The target is an annexin from a flowering plant, a member of a family of calcium-dependent membrane-binding proteins. The site is a mostly helical surface, with a nonpolar middle and charged residues around its edges.

Target sequence: MPLANAEAKLLHEKIRNKAYADEEMIRILTTRSKAQLTATFNAYNNEYGHPINKDLKSDTSDEFLSVLRAIIKCITCPEKHFEKTIRLAIGKMGTDEGALTRVIATRAEVDMAVIKELYYKRNSVPLFRAIKKDTTGDYEDFLVALVGEEGA

The starting design, a 77-residue minibinder: MSEEFLKLLEKYKNDPEELFRVMREYGERVFGEMIKSKDPEIRELGENKYLILEVLLSEANPKNVMKIFKALIEPVD

Backbone model:
């Protein structure tokens, strides 16, 4: 895609020149959809022979680079972030239904299997069981249907 | 973008606990409503903005966070 190629080139030039706080780069990251950014990151890998994240490791002393790296990691590998969001939403004081619904509804047909596996690994409880414990009625049924009771 | 909200951000720019609280409240109100929009374009944008905000709230350095947060809340024209 021409836009993805153009923006990948822009990101590469800014990162190569260590312009980590570049306004144009920040605007791209904050105003494009995840689908557009995914296309851009794929174009980056195709053109430069490695993922963008490899180029973000080169300067451990730059504090802004640390934030930029975290943003791009989250965009490229969001399942870790979504697991944390679910875990906190089910948290100790009750259920943040807004956050829980938002993550489950948007990820159900994307990477829910990976998110469930990570949740189990980190919490020692299957996600559907945690949902059943903290929710009831039609809402519980809706969420469990989206998540599934077990991969096996 | 509210002039009052920008003044609040400047007030708390050296107080990371209050800054992150204000940012979280903004994101839950504004980006959370974008995610509920009937317009799929607004929903996708809101989801991306909320994702970036959640990463920012995990960072400890408010100086670096402020520049990106201001870009998140700018109107898209």
């Amino acid at each position: 895609m021409p836009l993805a190629n153009a923006e990948a080139k822009l990101l590469h030039e800014k990162i190569r020149n260590k312009a980590y706080a570049d306004e144009e780069m920040i605007r791209i990251l904050t105003t494009r959809s995840k689908a557009q950014l995914t296309a851009t990151f794929n174009a980056y890998n195709n053109e430069y022979g490695h993922p963008i994240n490899k180029d973000l490791k080169s300067d451990t002393s730059d504090e802004f680079l640390s934030v930029l790296r975290a943003i791009i990691k989250c965009i490229t590998c969001p399942e870790k972030h979504f697991e944390k969001t679910i875990r906190l939403a089910i948290g100790k004081m009750g259920t943040d239904e807004g956050a829980l619904t938002r993550v489950i509804a948007t990820r159900a047909e994307v990477d829910m299997a990976v998110i469930k596996e990570l949740y189990y690994k980190r919490n020692s409880v299957p996600l559907f069981r945690a949902i059943k414990k903290d929710t009831t009625g039609d809402y519980e049924d809706f969420l469990v249907a989206l998540v599934g009771e077990e991969g096996a | 973008m509210s002039e009052e909200f920008l003044k609040l951000l400047e007030k708390y720019k050296n107080d990371p606990e209050e800054l992150f609280r204000v940012m979280r409240e903004y994101g839950e109100r504004v980006f959370g409503e974008m995610i509920k929009s009937k317009d799929p374009e607004i929903r996708e944008l809101g989801e991306n903005k909320y994702l970036i905000l959640e990463v920012l709230l995990s960072e400890a350095n408010p100086k670096n966070v402020m520049k990106i947060f201001k870009a998140l809340i700018e109107p898209v024209d």

The structures described here were computed, as was every verdict on whether a change strengthened, weakened or preserved binding; nothing was measured.

The starting binder met the target mainly through its third and fourth helices. From helix 3, L51, I52 and V55 lay against a patch that included the target's I71, C74 and I75, while E54 reached the target's H81 and R102. From helix 4, I68 and L72 rested on the target's I26, T30 and F64. Each candidate was built on the best design so far, called the reference, and compared with it.

The first candidate changed I to Y at position 52 and N to R at position 64. Together, these substitutions sharply reduced predicted binding. The binder's I52 had sat against the target's T30 and I71, and its N64 against F64, but the candidate could not be placed on the target with any confidence. A bulky tyrosine may not fit where isoleucine did, although the arginine could share the blame.

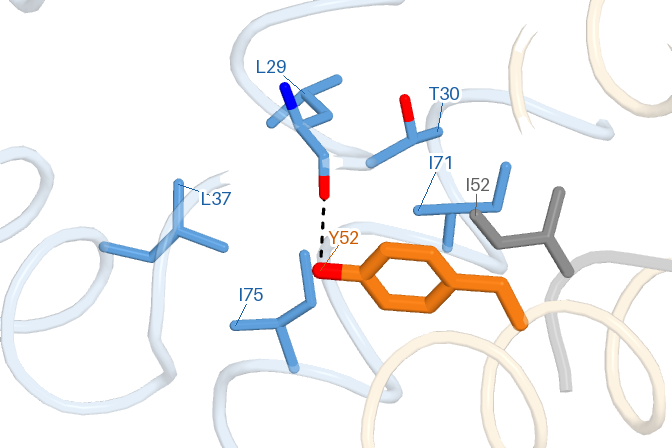
I to Y at position 52 near the target's L29, T30 and I71, with the old side chain in gray, the new one in orange and target residues in blue. The close-ups each come from a single predicted structure, whose polar contacts are dashed; the description keeps to bonds found in a majority of the models.

Carrying E to R at position 59, the binder was predicted to bind much like the reference. The arginine kept this loop position's contact with the target's V67, and added a salt bridge to E63 and a hydrogen bond to S66. Meanwhile, the binder's N61 lost its own bond to E63 and N64 left F64, so gains and losses may have cancelled. The substitution was not kept.

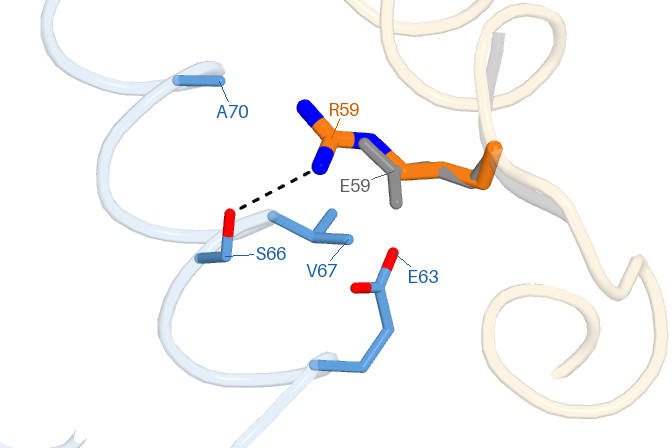
E to R at position 59 beside the target's E63, S66 and V67, with the old binder overlaid on the new pose.

With I to A at position 35 and V to I at position 55, the modelled complex appeared less stable than the reference. Position 35, in helix 2, had no lasting contact with the target in either form, and I55 touched the same target residues as valine had: A70, I71 and C74. The contacts do not explain the loss. Crowding at 55 or poorer packing within the binder at 35 are both possible.

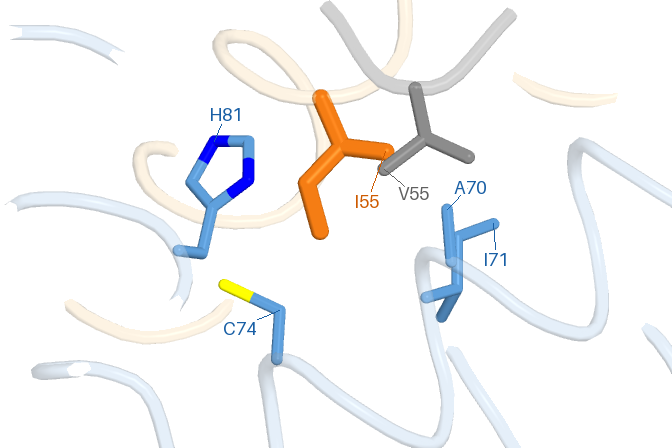
V to I at position 55 with the target's A70, I71, C74 and H81.

Next came L to M at position 51 and D to Q at position 77, and the predicted effect on binding was an improvement. Methionine kept leucine's contacts with the target's C74, I75 and H81, and reached P78 in place of F82. Its flexible, unbranched chain may suit this uneven nonpolar patch. The binder's E47 also gained a salt bridge to the target's R107, and E44 a hydrogen bond to the backbone of K34, though E74 lost its bridge to R27. Position 77 stayed clear of the target, which makes methionine the likelier contributor, but neither was tested alone. This candidate became the reference.

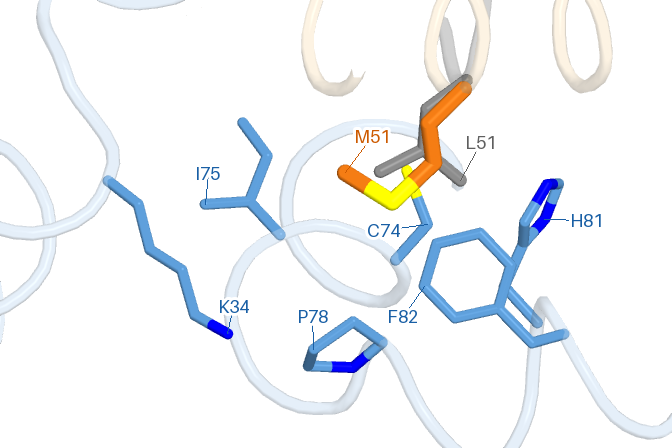
L to M at position 51 among the target's C74, I75, P78, H81 and F82.

When A to I at position 71 was set against the new reference, the computed advantage went to the candidate. The binder's alanine had only grazed the target's I26 and T30. Isoleucine lay against I26 as well as E23 and R27, charged residues whose carbon stems can also serve as packing surface, and the bridge from the binder's E74 to R27 returned. The larger side chain probably filled space that alanine had left empty. Made on its own, this substitution earned the credit and was carried forward.

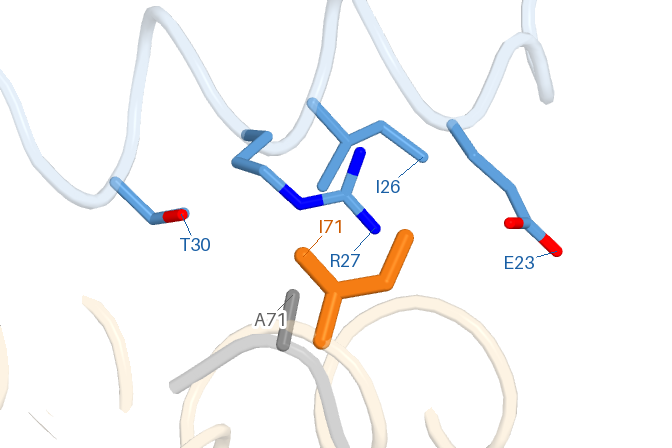
A to I at position 71 facing the target's E23, I26, R27 and T30.

The pairing of N to D at position 48 with V to D at position 55 was judged strongly destabilizing for predicted binding. D48 formed a salt bridge with the target's K34, but D55 held on only to C74, giving up valine's contacts with A70 and I71. Pressing a carboxylate against a nonpolar surface strips it of water with little in return, a cost that plausibly outweighed the new charge pairs.

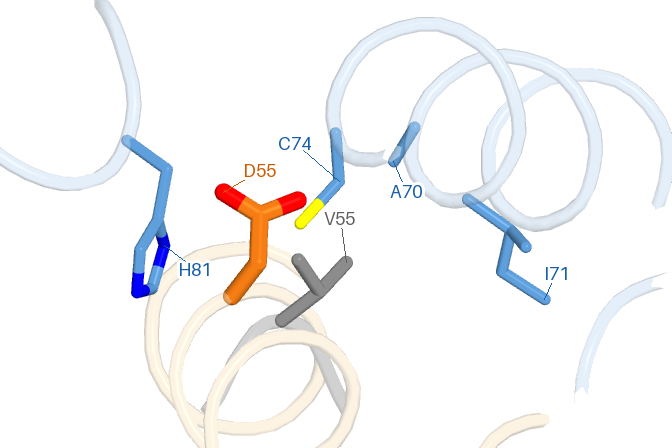
V to D at position 55 beside the target's A70, I71 and C74.

Changing M to Y at position 51 and N to I at position 64 reduced modelled binding. Tyrosine touched the target's C74 and F82 but lost I75, P78 and H81, and the binder's V55 came away from the target's I71. The isoleucine at 64 traded a hydrogen bond to the backbone of the target's E63 for packing against E63, F64 and V67. The lost contacts point toward the rigid ring at 51 as the problem.

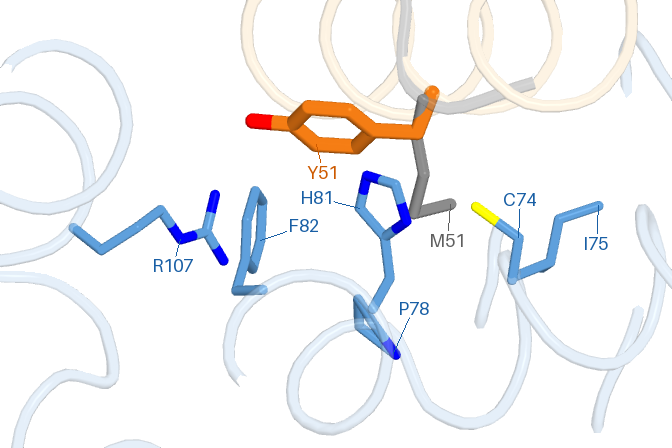
M to Y at position 51 with the target's C74, I75, P78, H81 and F82.

Carrying E to Q at position 54 and V to M at position 55, the binder was expected to bind worse than the reference. E54 had made a hydrogen bond with the target's H81 and a salt bridge with R102, and glutamine, similar in shape but uncharged, kept neither. Methionine retained valine's partners on the target. This suggests that the charge at 54 mattered, though the extra bulk at 55 may also have hurt.

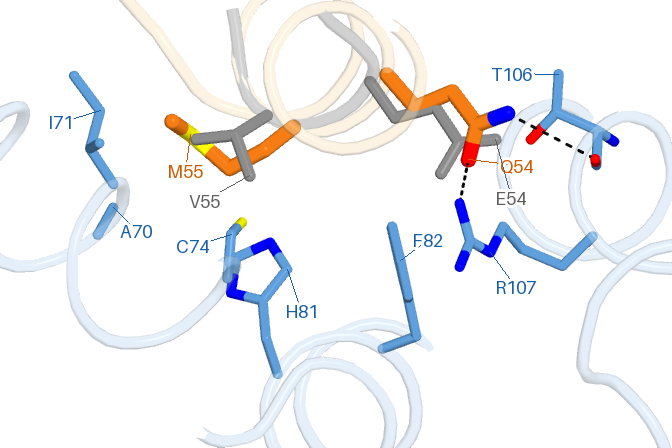
V to M at position 55 and E to Q at position 54 near the target's A70, I71, C74 and H81, with the old binder overlaid on the new pose.

With N to L at position 64 and K to R at position 67, the computed complex looked about as stable as the reference. Leucine spread across the target's E63, F64 and V67, while arginine gave up lysine's hydrogen bond to the backbone of A21 and leaned on F64 instead. The binder's I68 lost touch with F64. A gain at one position may have masked a loss at the other, and neither was kept.

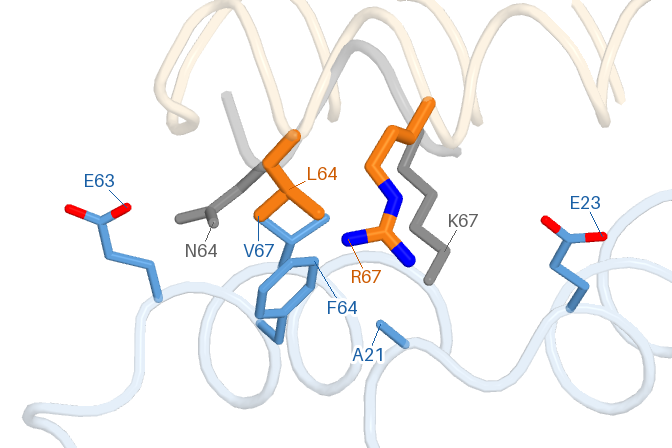
N to L at position 64 and K to R at position 67 around the target's A21, E63, F64 and V67.

The predicted effect of E to T at position 44 with E to Y at position 54 was a large reduction in binding. E44 had rested against the target's S33 and K34 and bonded to the K34 backbone, and E54 had engaged H81 and R102. Neither replacement made a lasting contact. Threonine is probably too short to span the gap, and tyrosine offers no negative charge to the target's arginine.

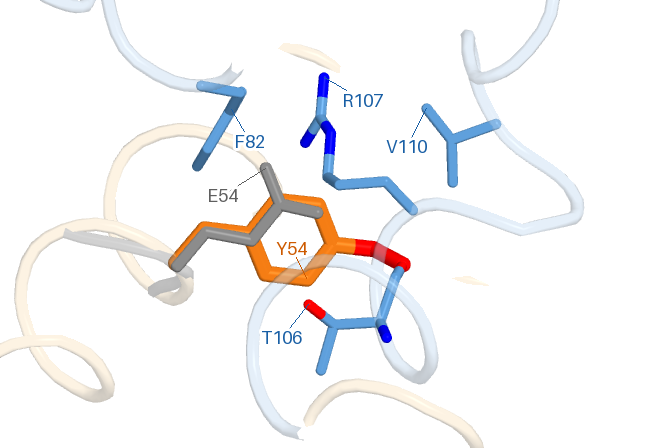
E to Y at position 54 near the target's F82, T106 and R107, with the old binder overlaid on the new pose.

For A to P at position 60 with N to I at position 64, the computed comparison favored the candidate. I64 again covered the target's E63, F64 and V67, and the binder's K67 exchanged its bond to the A21 backbone for a salt bridge with E23. A nonpolar side chain seems well matched to the neighboring phenylalanine and valine. P60 stayed off the target but may have stiffened the loop before helix 4, so the credit cannot be divided. The result also adds to the suspicion that Y51 caused the earlier loss involving I64. This candidate became the reference.

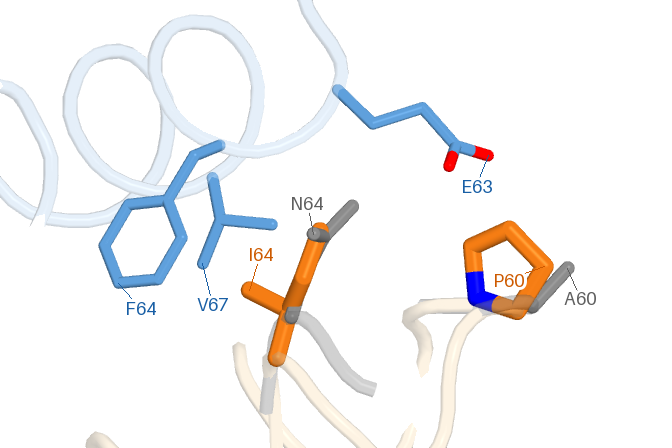
A to P at position 60 and N to I at position 64, with the target's E63, F64 and V67.

The combination of L to H at position 45 and N to L at position 48 was rated neutral for predicted binding. Histidine replaced leucine's packing on the target's T31 with a hydrogen bond to that residue's backbone. L48 settled against the target's K34, which asparagine had scarcely reached, while the binder's E44 lost its bond there. These looked like even trades, and the reference stayed.

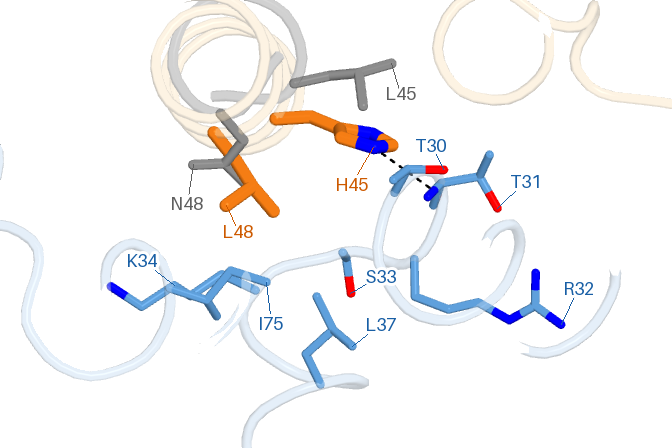
L to H at position 45 and N to L at position 48 along the target's T31, R32, S33 and K34.

Substituting I to H at position 35 and E to R at position 44 weakened predicted binding. The binder's I35 had only brushed the target's T106, and histidine made no lasting contact. R44 lost the glutamate's bond to the K34 backbone and brought a positive charge near that lysine. Since the same bond had just been lost without penalty, repulsion or a disturbance within the binder may explain more.

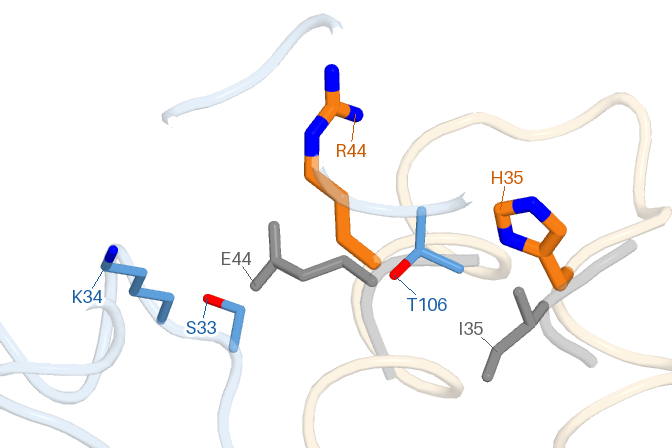
I to H at position 35 and E to R at position 44, with the target's S33, K34 and T106.

Carrying S to E at position 58 and V to P at position 76, the binder was predicted to bind about as well as the reference. Serine had made no stable contact, whereas E58 formed a salt bridge with the target's K84; position 76 remained away from the target. Charge pairs at an interface's edge compete with water and often add little, which may be what happened here. Neither substitution was retained.

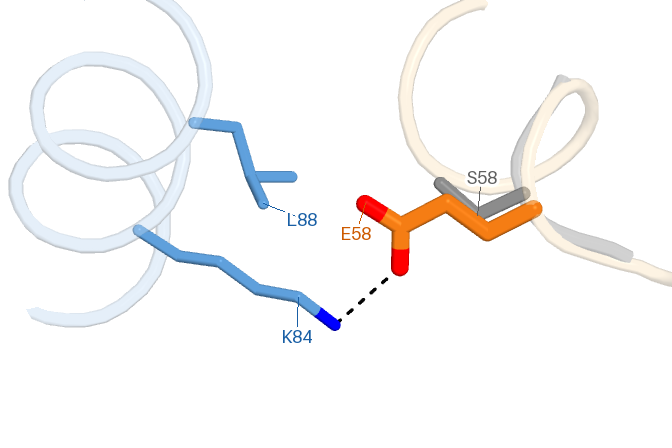
S to E at position 58 near the target's K84 and L88.

With K to M at position 67 and I to W at position 71, the modelled complex appeared less stable. Methionine stayed on the target's F64 but lost A21 and could not replace lysine's salt bridge to E23. Tryptophan touched the same E23, I26 and R27 as isoleucine, so its bulk brought no new partners, and the binder's E74 lost its bridge to R27. Either the missing charge or an oversized ring could have been responsible.

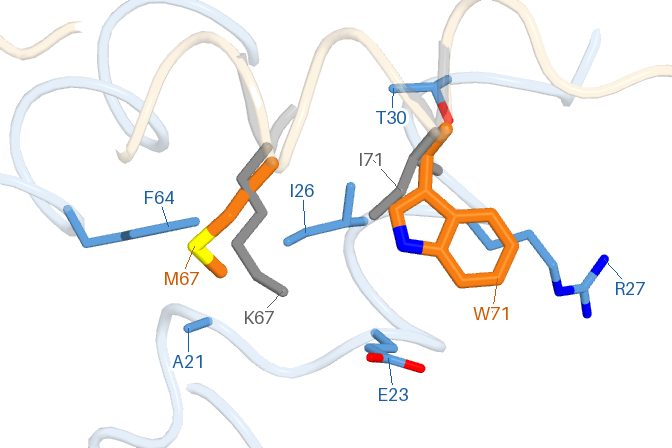
K to M at position 67 and I to W at position 71 beside the target's A21, E23, I26, R27 and F64.

The computed effect of E to G at position 54 and L to D at position 72 was a steep drop in binding. Glycine abandoned the target's H81 and R102, and it also tends to loosen a helix. D72 still touched the target's T30, but put a charge where leucine had supplied nonpolar packing. Both substitutions were plausible contributors.

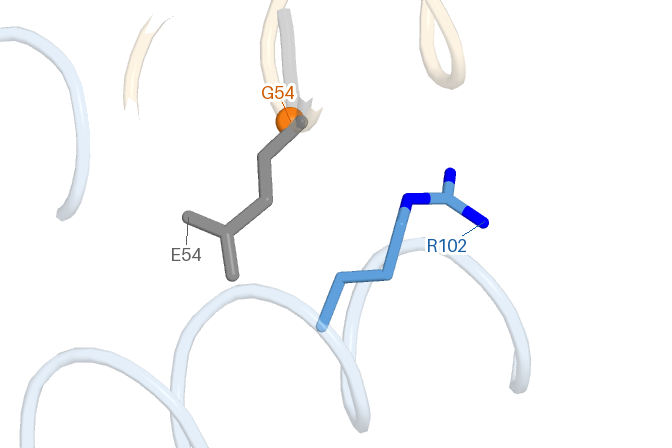
E to G at position 54 near the target's R102, with the old binder overlaid on the new pose.

Against the reference, I to Y at position 68 was a predicted tie. Tyrosine kept isoleucine's contacts with the target's I26, F64, V67 and I71, reached A21, and hydrogen-bonded to the backbones of Y20 and F64. However, the binder's E47 and K67 lost their salt bridges and I64 slipped off V67. There seemed to be room for the ring, at the price of other contacts, and isoleucine stayed.

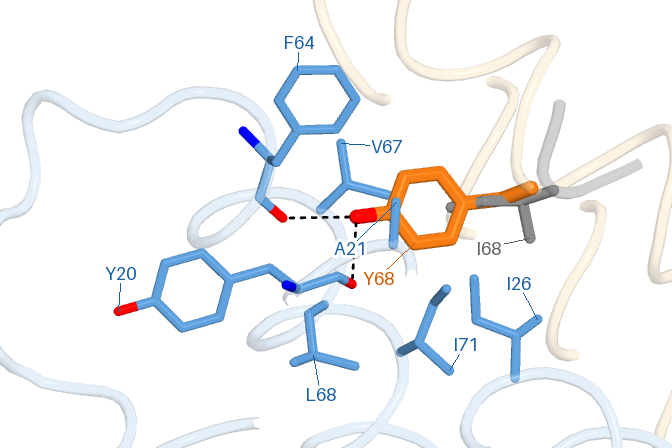
I to Y at position 68 among the target's Y20, A21, I26, F64, V67 and I71.

Changing E to I at position 44 and E to Y at position 74 proved heavily destabilizing in the prediction. The bond to the target's K34 backbone and the salt bridge to R27 both vanished, and neither new side chain found a partner. The binder's K49, M51 and V55 also lost contacts. Removing acids from beside positively charged parts of the target may have unsettled the whole fit.

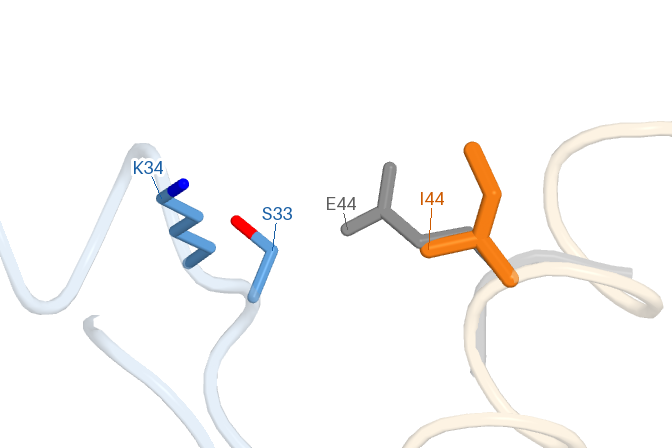
E to I at position 44 beside the target's S33 and K34.

On its own, N to L at position 48 left predicted binding essentially unchanged. Leucine again lay against the target's K34, where asparagine had made only glancing contact, and the binder's E44 went from bonding with that residue's backbone to simply resting against it. The exchange apparently gained nothing, and it was not kept.

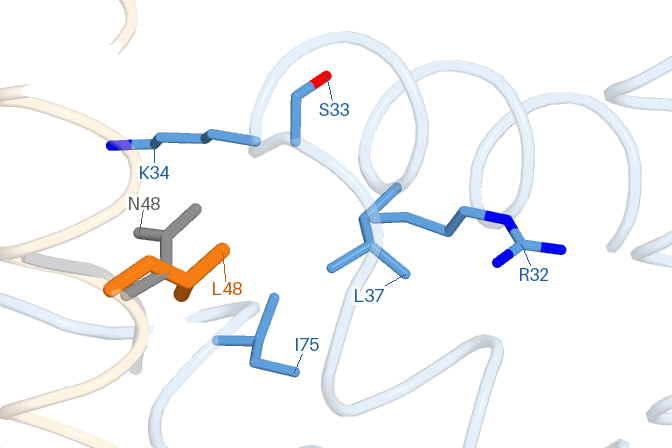
N to L at position 48 near the target's R32, S33 and K34.

The best design overall therefore carried L to M at position 51, A to P at 60, N to I at 64, A to I at 71 and D to Q at 77. It was predicted to bind far better than the starting design, with a confidently modelled interface.

Final sequence: MSEEFLKLLEKYKNDPEELFRVMREYGERVFGEMIKSKDPEIRELGENKYMILEVLLSEPNPKIVMKIFKILIEPVQ

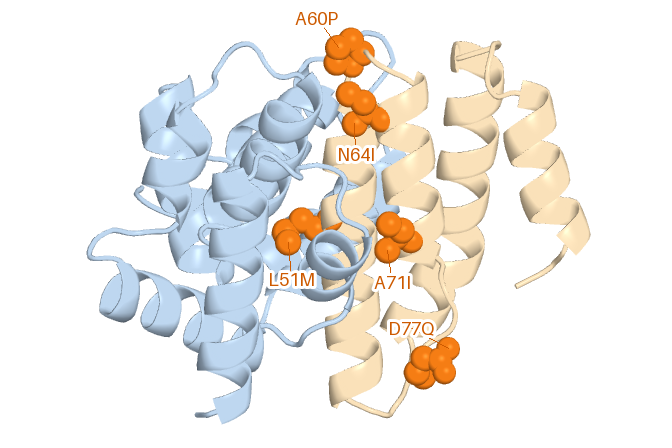
The final complex, with the target in pale blue, the binder in pale orange and the side chains that differ from the start as orange spheres.

For this target, the predictions favor a continuous stripe of medium-sized nonpolar side chains. On the binder's helix 3, that means M51, I52 and V55 over the target's I71, C74, I75 and their neighbors. On helix 4, it means I64, I68, I71 and L72 over the target's F64, V67, I26 and T30. The clearest single lesson was to fill the space at binder position 71 with isoleucine. Large aromatics at 51, 52 and 71, larger residues at 55, and aspartate at 55 or 72 all appeared in candidates with weaker predicted binding, although position 68 accommodated tyrosine.

Around that stripe, the predictions favor keeping the binder's E54 by the target's H81 and R102, E44 by K34, E74 by R27, and K67 by E23. Every candidate that replaced E44 or E54 fared worse, though always with a second substitution present. Additional salt bridges from positions 58 and 59 and leucine at 48 brought no predicted gain. The computed preference is for snug nonpolar packing free of buried acids, with the existing charged partners preserved around it.